# Editing a nanobody against a Pilimelia Hsp90 activator homologue

The target was the Activator of Hsp90 ATPase homologue 1/2-like C-terminal domain-containing protein from Pilimelia.

Target sequence: MTPYGTGPAPAPLLHTVTVARPPDVTFALFTGGFGRWWPLSTHSVGGPRAVAVRLGDSVGGQVVEAVADGPPVLWGTVTVWDPPYRVAFSWHPGTPEPEATYVEVTFTRVDAATEVTLRHAGWANRPDGPAARERYARDWPLVLDHFTRACAAADARQ

Starting nanobody, numbered sequentially: QVQLVESGGGLVQAGGSLRLSCAASGRTSSIYAMGWFRQAQGKEREFVATILLDDGSTYYTNSVKGRFTISRDDATNTVYLQMNSLKPEDTAIYYCAASLQSMFGNPEYPSQYNYWGQGTQVTVSS

Backbone model:
């Protein structure tokens, strides 16, 4: 039952990339390496003040942005931690926590590679759900391009 | 630092039109969105319209849809609000605002906007 909406909730976003790494390496790069690949200069709450971001490594861990001269900015909280297969977290950067959406990332072995699928749902929680979904639909591929480049660079060291 | 300067306000009869302009100067390459808010006497500032500068997407509050159009001129870093079919309830001070945030936040929230103009008065007489 959706007591606040009059139409169907906007559909989840799905984005899939394939990287030439096994799932355990890919999961570690996505999660432990989050602050190294995330494009913080263009995708942050703090903008010029944003200095770091990290993804916690357990259920209840924070997805959190450090800012210069201010308190940390919470983006979300880890809800699933199942290495190397799956990580999920609530998602509300720049919005109040009750308006959180939900991101799930799965890591599936395909031969010697990993298929990484990002699912972003819960748009009915946002008062601007359809519009927010459109902004994320545009930007997730740009953000994930940074991740795929980080995965490729790690391979080049081998 | 970004500076925002509004112009184009004034007095107009109901049913009339006005075009507001907002010129941005300073470090404008970092601006993600520019928008308009308004504040009627004795009321809180409310969202009117916003345009995203990277892809031109637009957002409007429901009471102005079909009557107001936000647009941009990238060459001059200027954003316009074309206001048609004006009503007395559109009377307010109109503020230009600029945001540095990307896909994050909500363009309807004043807290998303880092820079504000001085405001321009729009008065719609019946």
């Amino acid at each position: 039952m959706t007591p606040y909406g009059t139409g169907p909730a906007p559909a989840p976003l799905l984005h899939t990339v394939t990287v030439a790494r096994p799932p355990d390496v890919t999961f570690a790069l996505f999660t432990g390496g989050f602050g190294r690949w995330w494009p913080l200069s263009t995708h942050s709450v703090g903008g010029p003040r944003a200095v770091a971001v990290r993804l916690g490594d357990s259920v209840g861990g924070q997805v959190v942005e450090a800012v210069a001269d201010g308190p940390p900015v919470l983006w979300g909280t880890v809800t699933v931690w199942d290495p190397p297969y799956r990580v999920a977290f609530s998602w509300h950067p720049g919005t109040p926590e009750p308006e959180a959406t939900y991101v799930e990332v799965t890591f599936t072995r395909v031969d010697a590679a990993t298929e990484v699928t990002l699912r972003h749902a819960g748009w009915a929680n946002r008062p601007d759900g359809p519009a927010a979904r459109e902004r994320y639909a545009r930007d997730w591929p740009l953000v994930l391009d940074h991740f795929t480049r980080a995965c490729a660079a790690a391979d080049a060291r081998q | 630092q970004v500076q925002l300067v509004e112009s184009g306000g004034g007095l107009v009869q109901a049913g009339g039109s006005l075009r507001l302009s907002c010129a941005a100067s300073g470090r404008t390459s970092s601006i993600y969105a520019m928008g308009w808010f308004r504040q009627a006497q004795g009321k809180e500032r409310e969202f009117v319209a916003t345009i995203l500068l990277d892809d031109g997407s637009t957002y409007y509050t429901n009471s102005v849809k079909g009557r107001f159009t936000i647009s941009r001129d990238d060459a001059t870093n200027t954003v316009y609000l074309q206001m048609n079919s004006l009503k007395p309830e559109d009377t307010a001070i109109y503020y230009c605002a600029a945001s540095l945030q990307s896909m994050f936040g909500n363009p309807e929230y004043p807290s998303q906007y880092n820079y504000w103009g001085q405001g321009t008065q729009v008065t719609v007489s019946s």

All structures and binding effects were predicted from computer models rather than measured.

## p.Asn106His

The binder's Asn106, in CDR3, lay loosely against target residues Gly94, Thr95, Arg126, Pro127, Asp128 and Arg135. Histidine here was predicted to impair binding severely. No reliable pose emerged, perhaps because the ring did not fit, and the starting design remained the baseline.

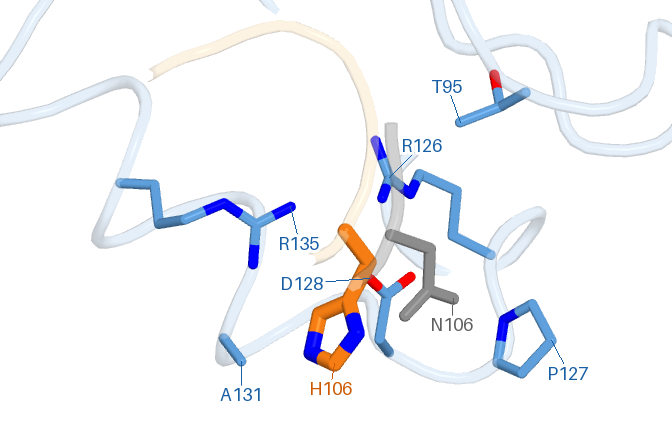
p.Asn106His near target Arg126, Asp128 and Arg135, with the old side chain gray, the new one orange and target residues blue. The close-ups each come from a single predicted structure, whose polar contacts are dashed; only those that persist from model to model count as bonds in the text.

## p.Gln101Thr

Gln101, in CDR3, only grazed the target's Ser44 and Val45. The threonine mutant was predicted to bind better and became the baseline. Thr101 packed against target Thr42 and hydrogen-bonded to the Ser44 backbone, although binder Leu52 and Tyr59 lost packing on the target's helix. A short, branched polar side chain seemed to suit this loop.

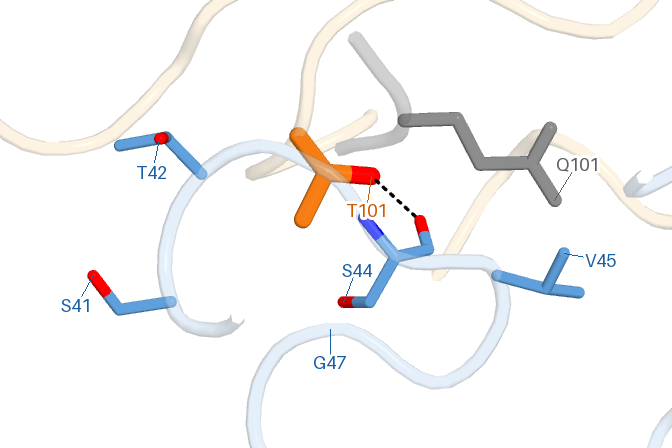
p.Gln101Thr beside target Thr42, Ser44 and Val45.

## p.Asn106Gln

In the new baseline, Asn106 hydrogen-bonded to target Asp128. Lengthening it to glutamine brought a large predicted loss, and the edit was dropped. The mutant had no dependable pose. Since the amide was retained, the side chain's exact reach probably mattered.

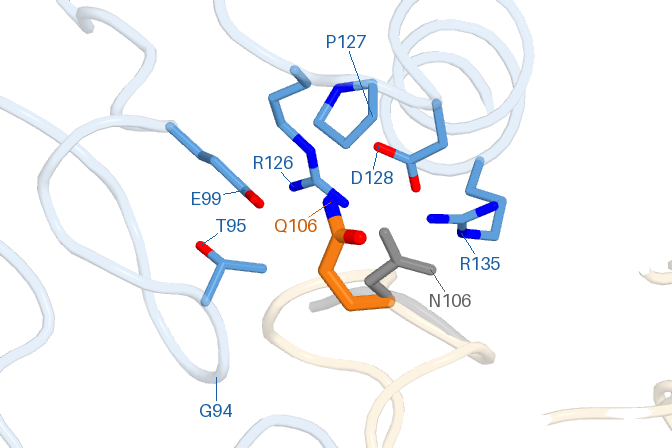
p.Asn106Gln overlaid on the baseline's pose, near target Arg126, Asp128 and Arg135.

## p.Ser111Asn

Ser111, in CDR3, made faint contact with target Val45 and Gly94. Asparagine was expected to enhance affinity and joined Thr101 in the baseline. It hydrogen-bonded to the Gly94 backbone, which serine may have been too short to reach. The binder's Phe104 also gained packing against target Trp38.

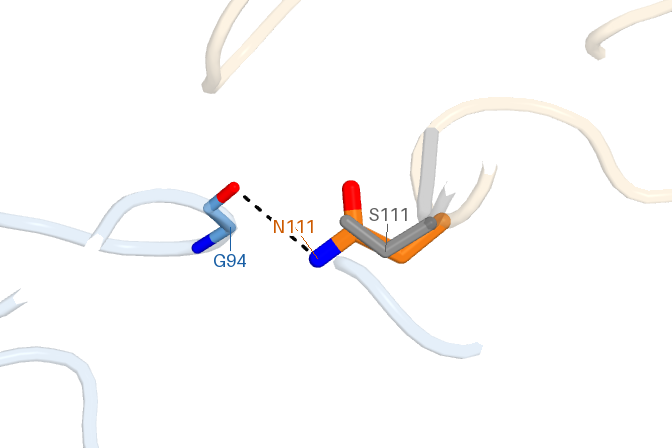
p.Ser111Asn beside target Gly94.

## p.Pro107His

Pro107, in CDR3, rested against the target's Arg135. Histidine was predicted to diminish binding sharply, so proline stayed. His107 still touched Arg135, and binder Gly105 gained a backbone hydrogen bond with target Pro93. However, binder Met103 and Phe104 lost their backbone bonds to target Arg135 and Tyr136, suggesting that proline's rigid ring had held the loop in shape.

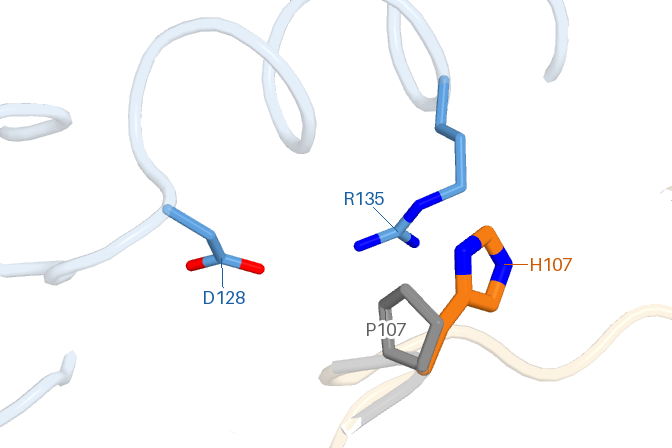
p.Pro107His near target Asp128 and Arg135.

## p.Pro107Ile

Isoleucine offered a nonpolar replacement for the same proline on target Arg135. This mutant was predicted to bind far worse and was discarded. Arg135 packing persisted and the Gly105 bond reappeared, but binder Thr101 lost its hold on target Thr42 and Ser44, and Met103 again lost its backbone bond. Hydrophobicity apparently could not replace proline's backbone constraint.

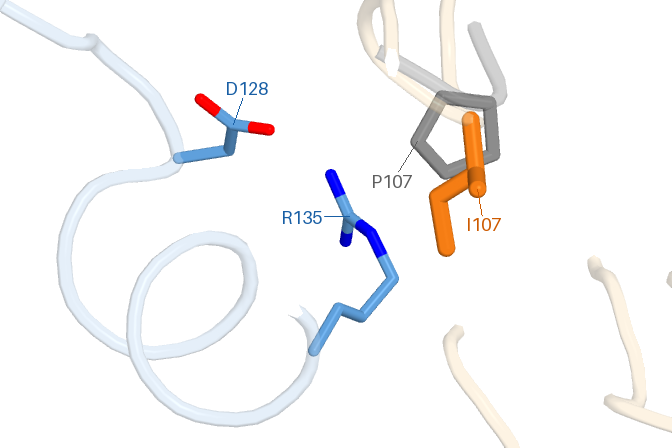
p.Pro107Ile near target Asp128 and Arg135.

## p.Leu52Arg

Leu52, in CDR2, brushed the target's Arg135 and Arg138. Arginine was expected to reduce affinity greatly, leaving the baseline unchanged. It formed a salt bridge with target Asp139 but also pressed against the positively charged Arg138. Repulsion, added bulk or both may have outweighed the new ion pair.

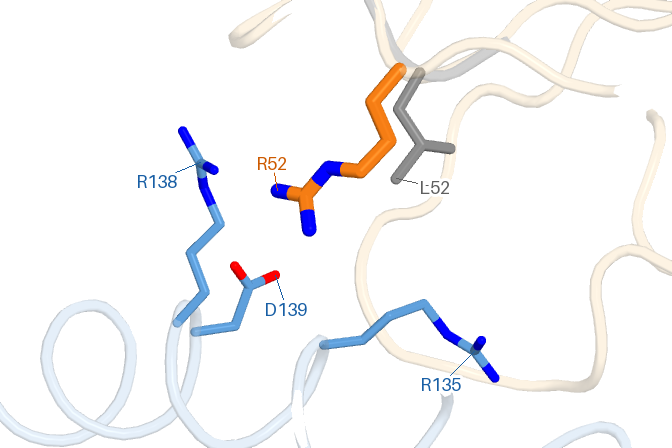
p.Leu52Arg beside target Arg135, Arg138 and Asp139.

## p.Tyr115Phe

Tyr115, at the end of CDR3, skimmed target Pro48. Removing its hydroxyl left predicted binding essentially unchanged, and tyrosine was retained. Phe115 made no lasting contact with the target, so this peripheral position probably contributed little.

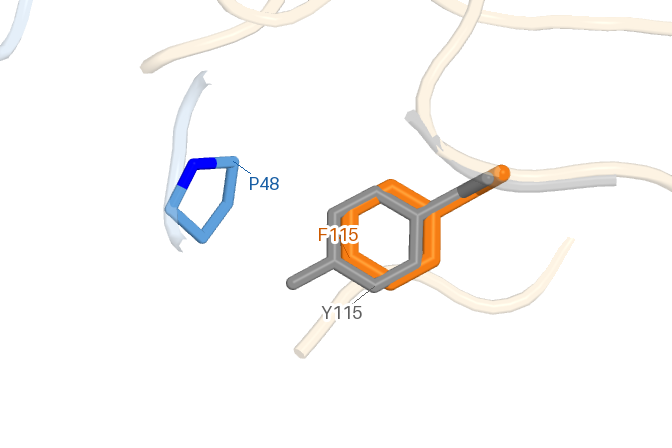
p.Tyr115Phe near target Pro48.

## p.Thr101Gly

Thr101 packed on target Thr42 and bonded to the Ser44 backbone. With glycine, the predicted loss was large, and threonine stayed. Gly101 had no persistent contact, while the binder's Ser102 and Met103 lost hydrogen bonds. Packing recovered by binder Leu52, Tyr59 and Met103 did not compensate. Threonine likely both gripped the target and steadied its neighbours.

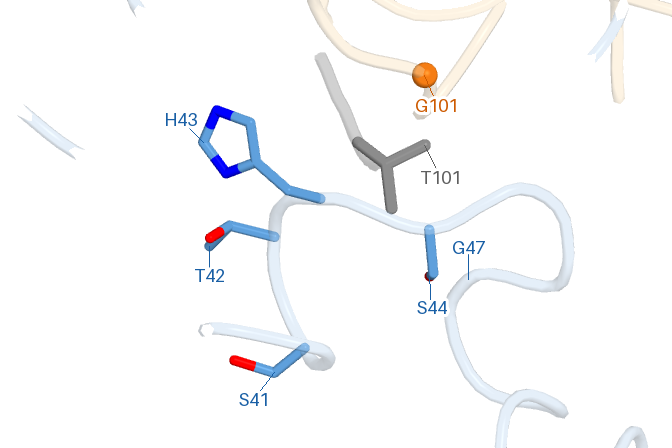
p.Thr101Gly beside target Thr42, His43 and Ser44.

## p.Asn106Arg

Arginine replaced Asn106, the hydrogen-bond partner of target Asp128. The edit was predicted to impair binding heavily and was not kept. Arg106 formed a salt bridge with target Glu99 and packed on Pro127 and Asp128, but binder Pro107 came away from target Arg135. The long side chain may have displaced the loop.

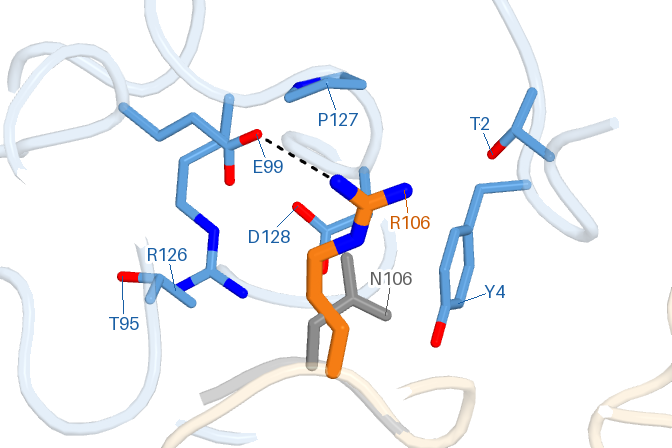
p.Asn106Arg among target Glu99, Pro127 and Asp128.

## p.Tyr109Arg

Tyr109, in CDR3, lay against target Thr95, Pro96 and Glu99 and hydrogen-bonded to that glutamate. Affinity was expected to fall steeply with arginine, so the baseline stood. The model found no trustworthy pose. A charge complementary to Glu99 was seemingly no substitute for tyrosine's ring and hydroxyl.

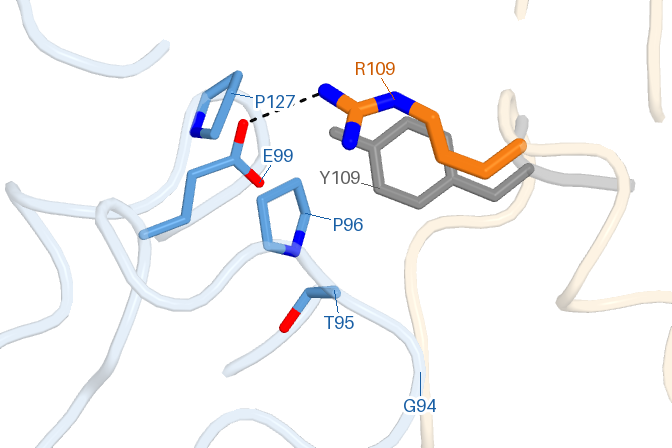
p.Tyr109Arg near target Thr95, Pro96 and Glu99.

## p.Asn114His

Asn114, late in CDR3, packed against target Pro48. Histidine was predicted to boost binding and was carried forward with Thr101 and Asn111. It kept the Pro48 contact, added packing on Gly47 and hydrogen-bonded to the Val45 backbone. A ring that could both pack and bond probably outweighed the loss of contact between binder Phe104 and target Trp38.

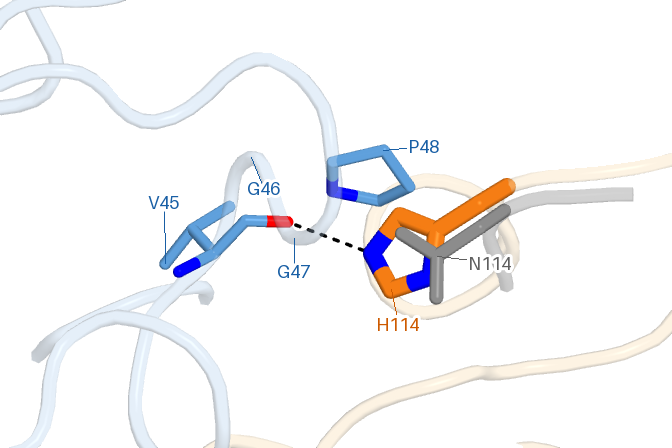
p.Asn114His against target Val45, Gly47 and Pro48.

## p.Tyr109Glu

Tyr109 still packed on target Thr95 and Pro96 and bonded to Glu99. The glutamate mutant was predicted to bind much worse and was set aside. Glu109 merely grazed target Gly94, and contacts shifted around binder Phe104 and Gly105. Repulsion from Glu99 was possible, but losses with both charges pointed to the missing tyrosine itself.

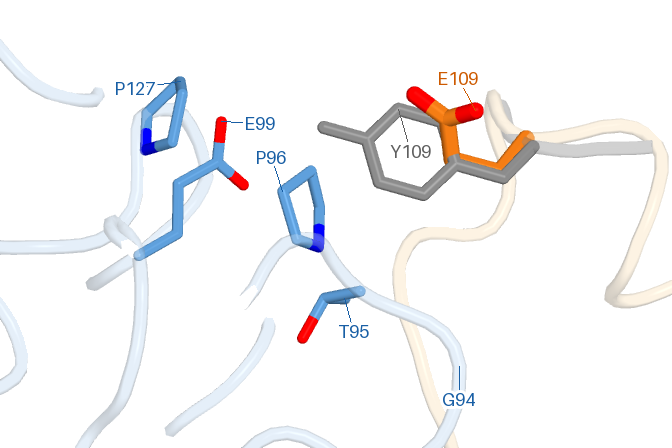
p.Tyr109Glu near target Gly94, Thr95, Pro96 and Glu99.

## p.Ser102Met

Ser102, in CDR3, shared a backbone hydrogen bond with target Thr42, packed on His43 and bonded to Asp139. Methionine produced a large predicted loss and was rejected. Met102 traded those contacts for a backbone bond to target Arg135. Binder Met103 gained packing but lost its hydrogen bond, and Leu100 and Thr101 also lost contacts. The site appeared to need a small polar residue.

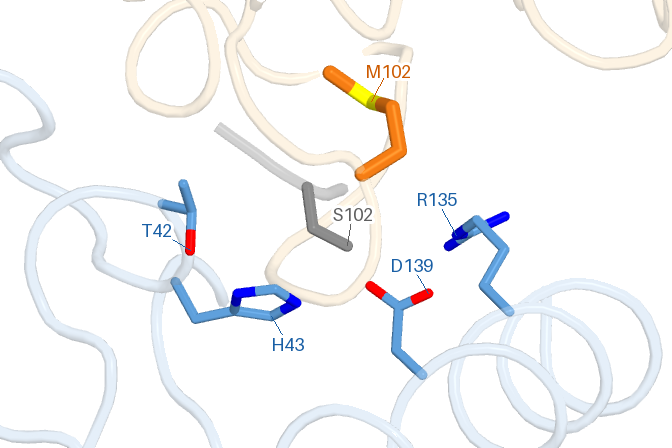
p.Ser102Met among target Thr42, His43, Arg135 and Asp139.

## p.Leu52Tyr

Leu52 now had only a glancing contact with target Arg135. Tyrosine was predicted to diminish binding, though less than arginine had, and leucine stayed. Tyr52 packed on and hydrogen-bonded to Arg135, but binder Tyr59 lost its own bond there and Phe104 left target Val45. A larger residue may simply have displaced existing interactions.

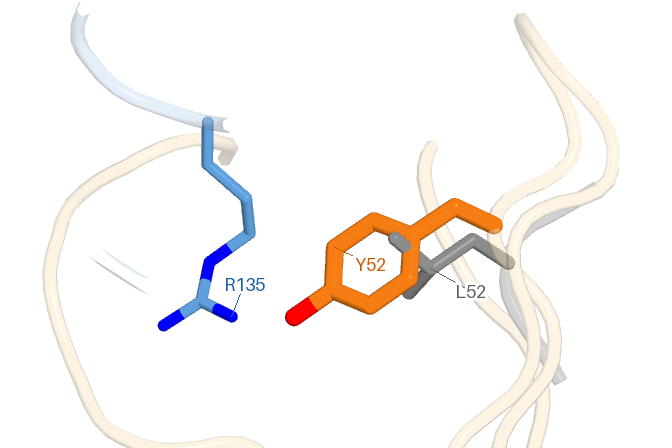
p.Leu52Tyr beside target Arg135.

## p.Asn106Val

In this baseline, Asn106 lightly touched target Thr95, Arg126, Pro127, Asp128 and Arg135. Valine was expected to reduce affinity drastically and was not adopted. No credible pose was found. Because even a compact replacement fared badly, bulk alone could not explain this position's sensitivity. Asparagine may have supported a particular loop conformation, something its sparse contacts did not reveal.

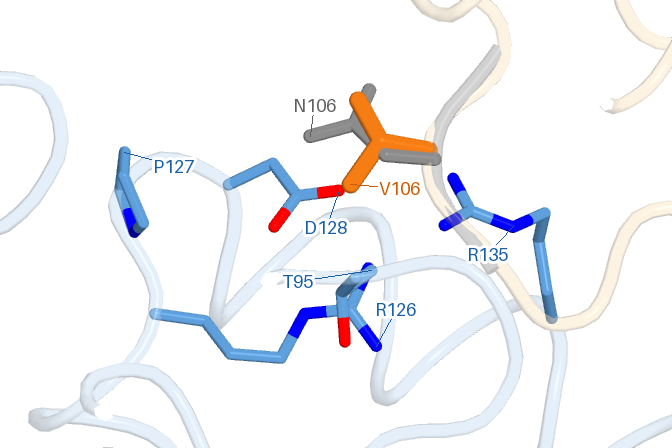
p.Asn106Val near target Arg126, Asp128 and Arg135.

## The final design

The best design combined p.Gln101Thr, p.Ser111Asn and p.Asn114His. It was predicted to bind far better than the starting nanobody, with a confidently modelled interface.

Final sequence: QVQLVESGGGLVQAGGSLRLSCAASGRTSSIYAMGWFRQAQGKEREFVATILLDDGSTYYTNSVKGRFTISRDDATNTVYLQMNSLKPEDTAIYYCAASLTSMFGNPEYPNQYHYWGQGTQVTVSS

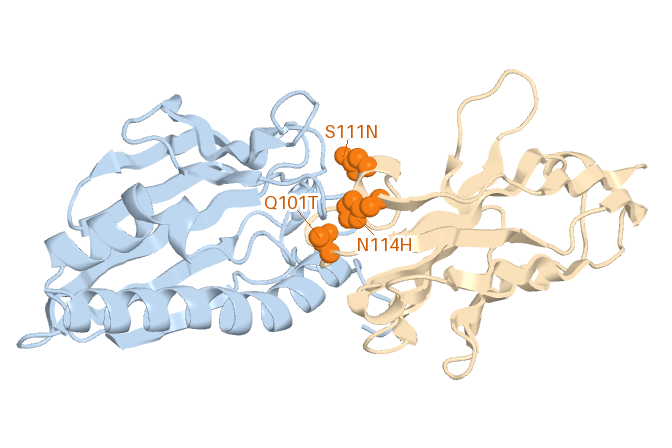
The final complex, with the target pale blue, the binder pale orange and the side chains that differ from the start as orange spheres.

## What this target wants from a binder

In the models, CDR3 carried most of the interface. Its Phe104 sat among target His43, Ser44, Val45, Trp75, Trp91, Pro93 and Tyr136, while the backbone of binder residues 103 to 105 bonded to target Arg126, Arg135 and Tyr136. Outside CDR3, binder Tyr32 and Asp54 engaged target Arg138, and Tyr59 engaged Arg135. None of these binder positions was edited, so their importance was inferred from contacts alone.

The predictions favored polar side chains that reached the backbone of the target's loops: Thr101 to Ser44, Asn111 to Gly94 and His114 to Val45. They also favored keeping the binder's small polar Ser102, its Asn106 and rigid Pro107, the ring and hydroxyl of Tyr109, and a modest, uncharged Leu52. Position 115 accepted either tyrosine or phenylalanine.

The predictions weighed against glycine at binder position 101, bulk at 52 or 102, charge at 109 and every replacement tried at 106 and 107. New salt bridges were not enough, and added contacts tended to help only when the existing hydrogen bonds and the shape of CDR3 were preserved.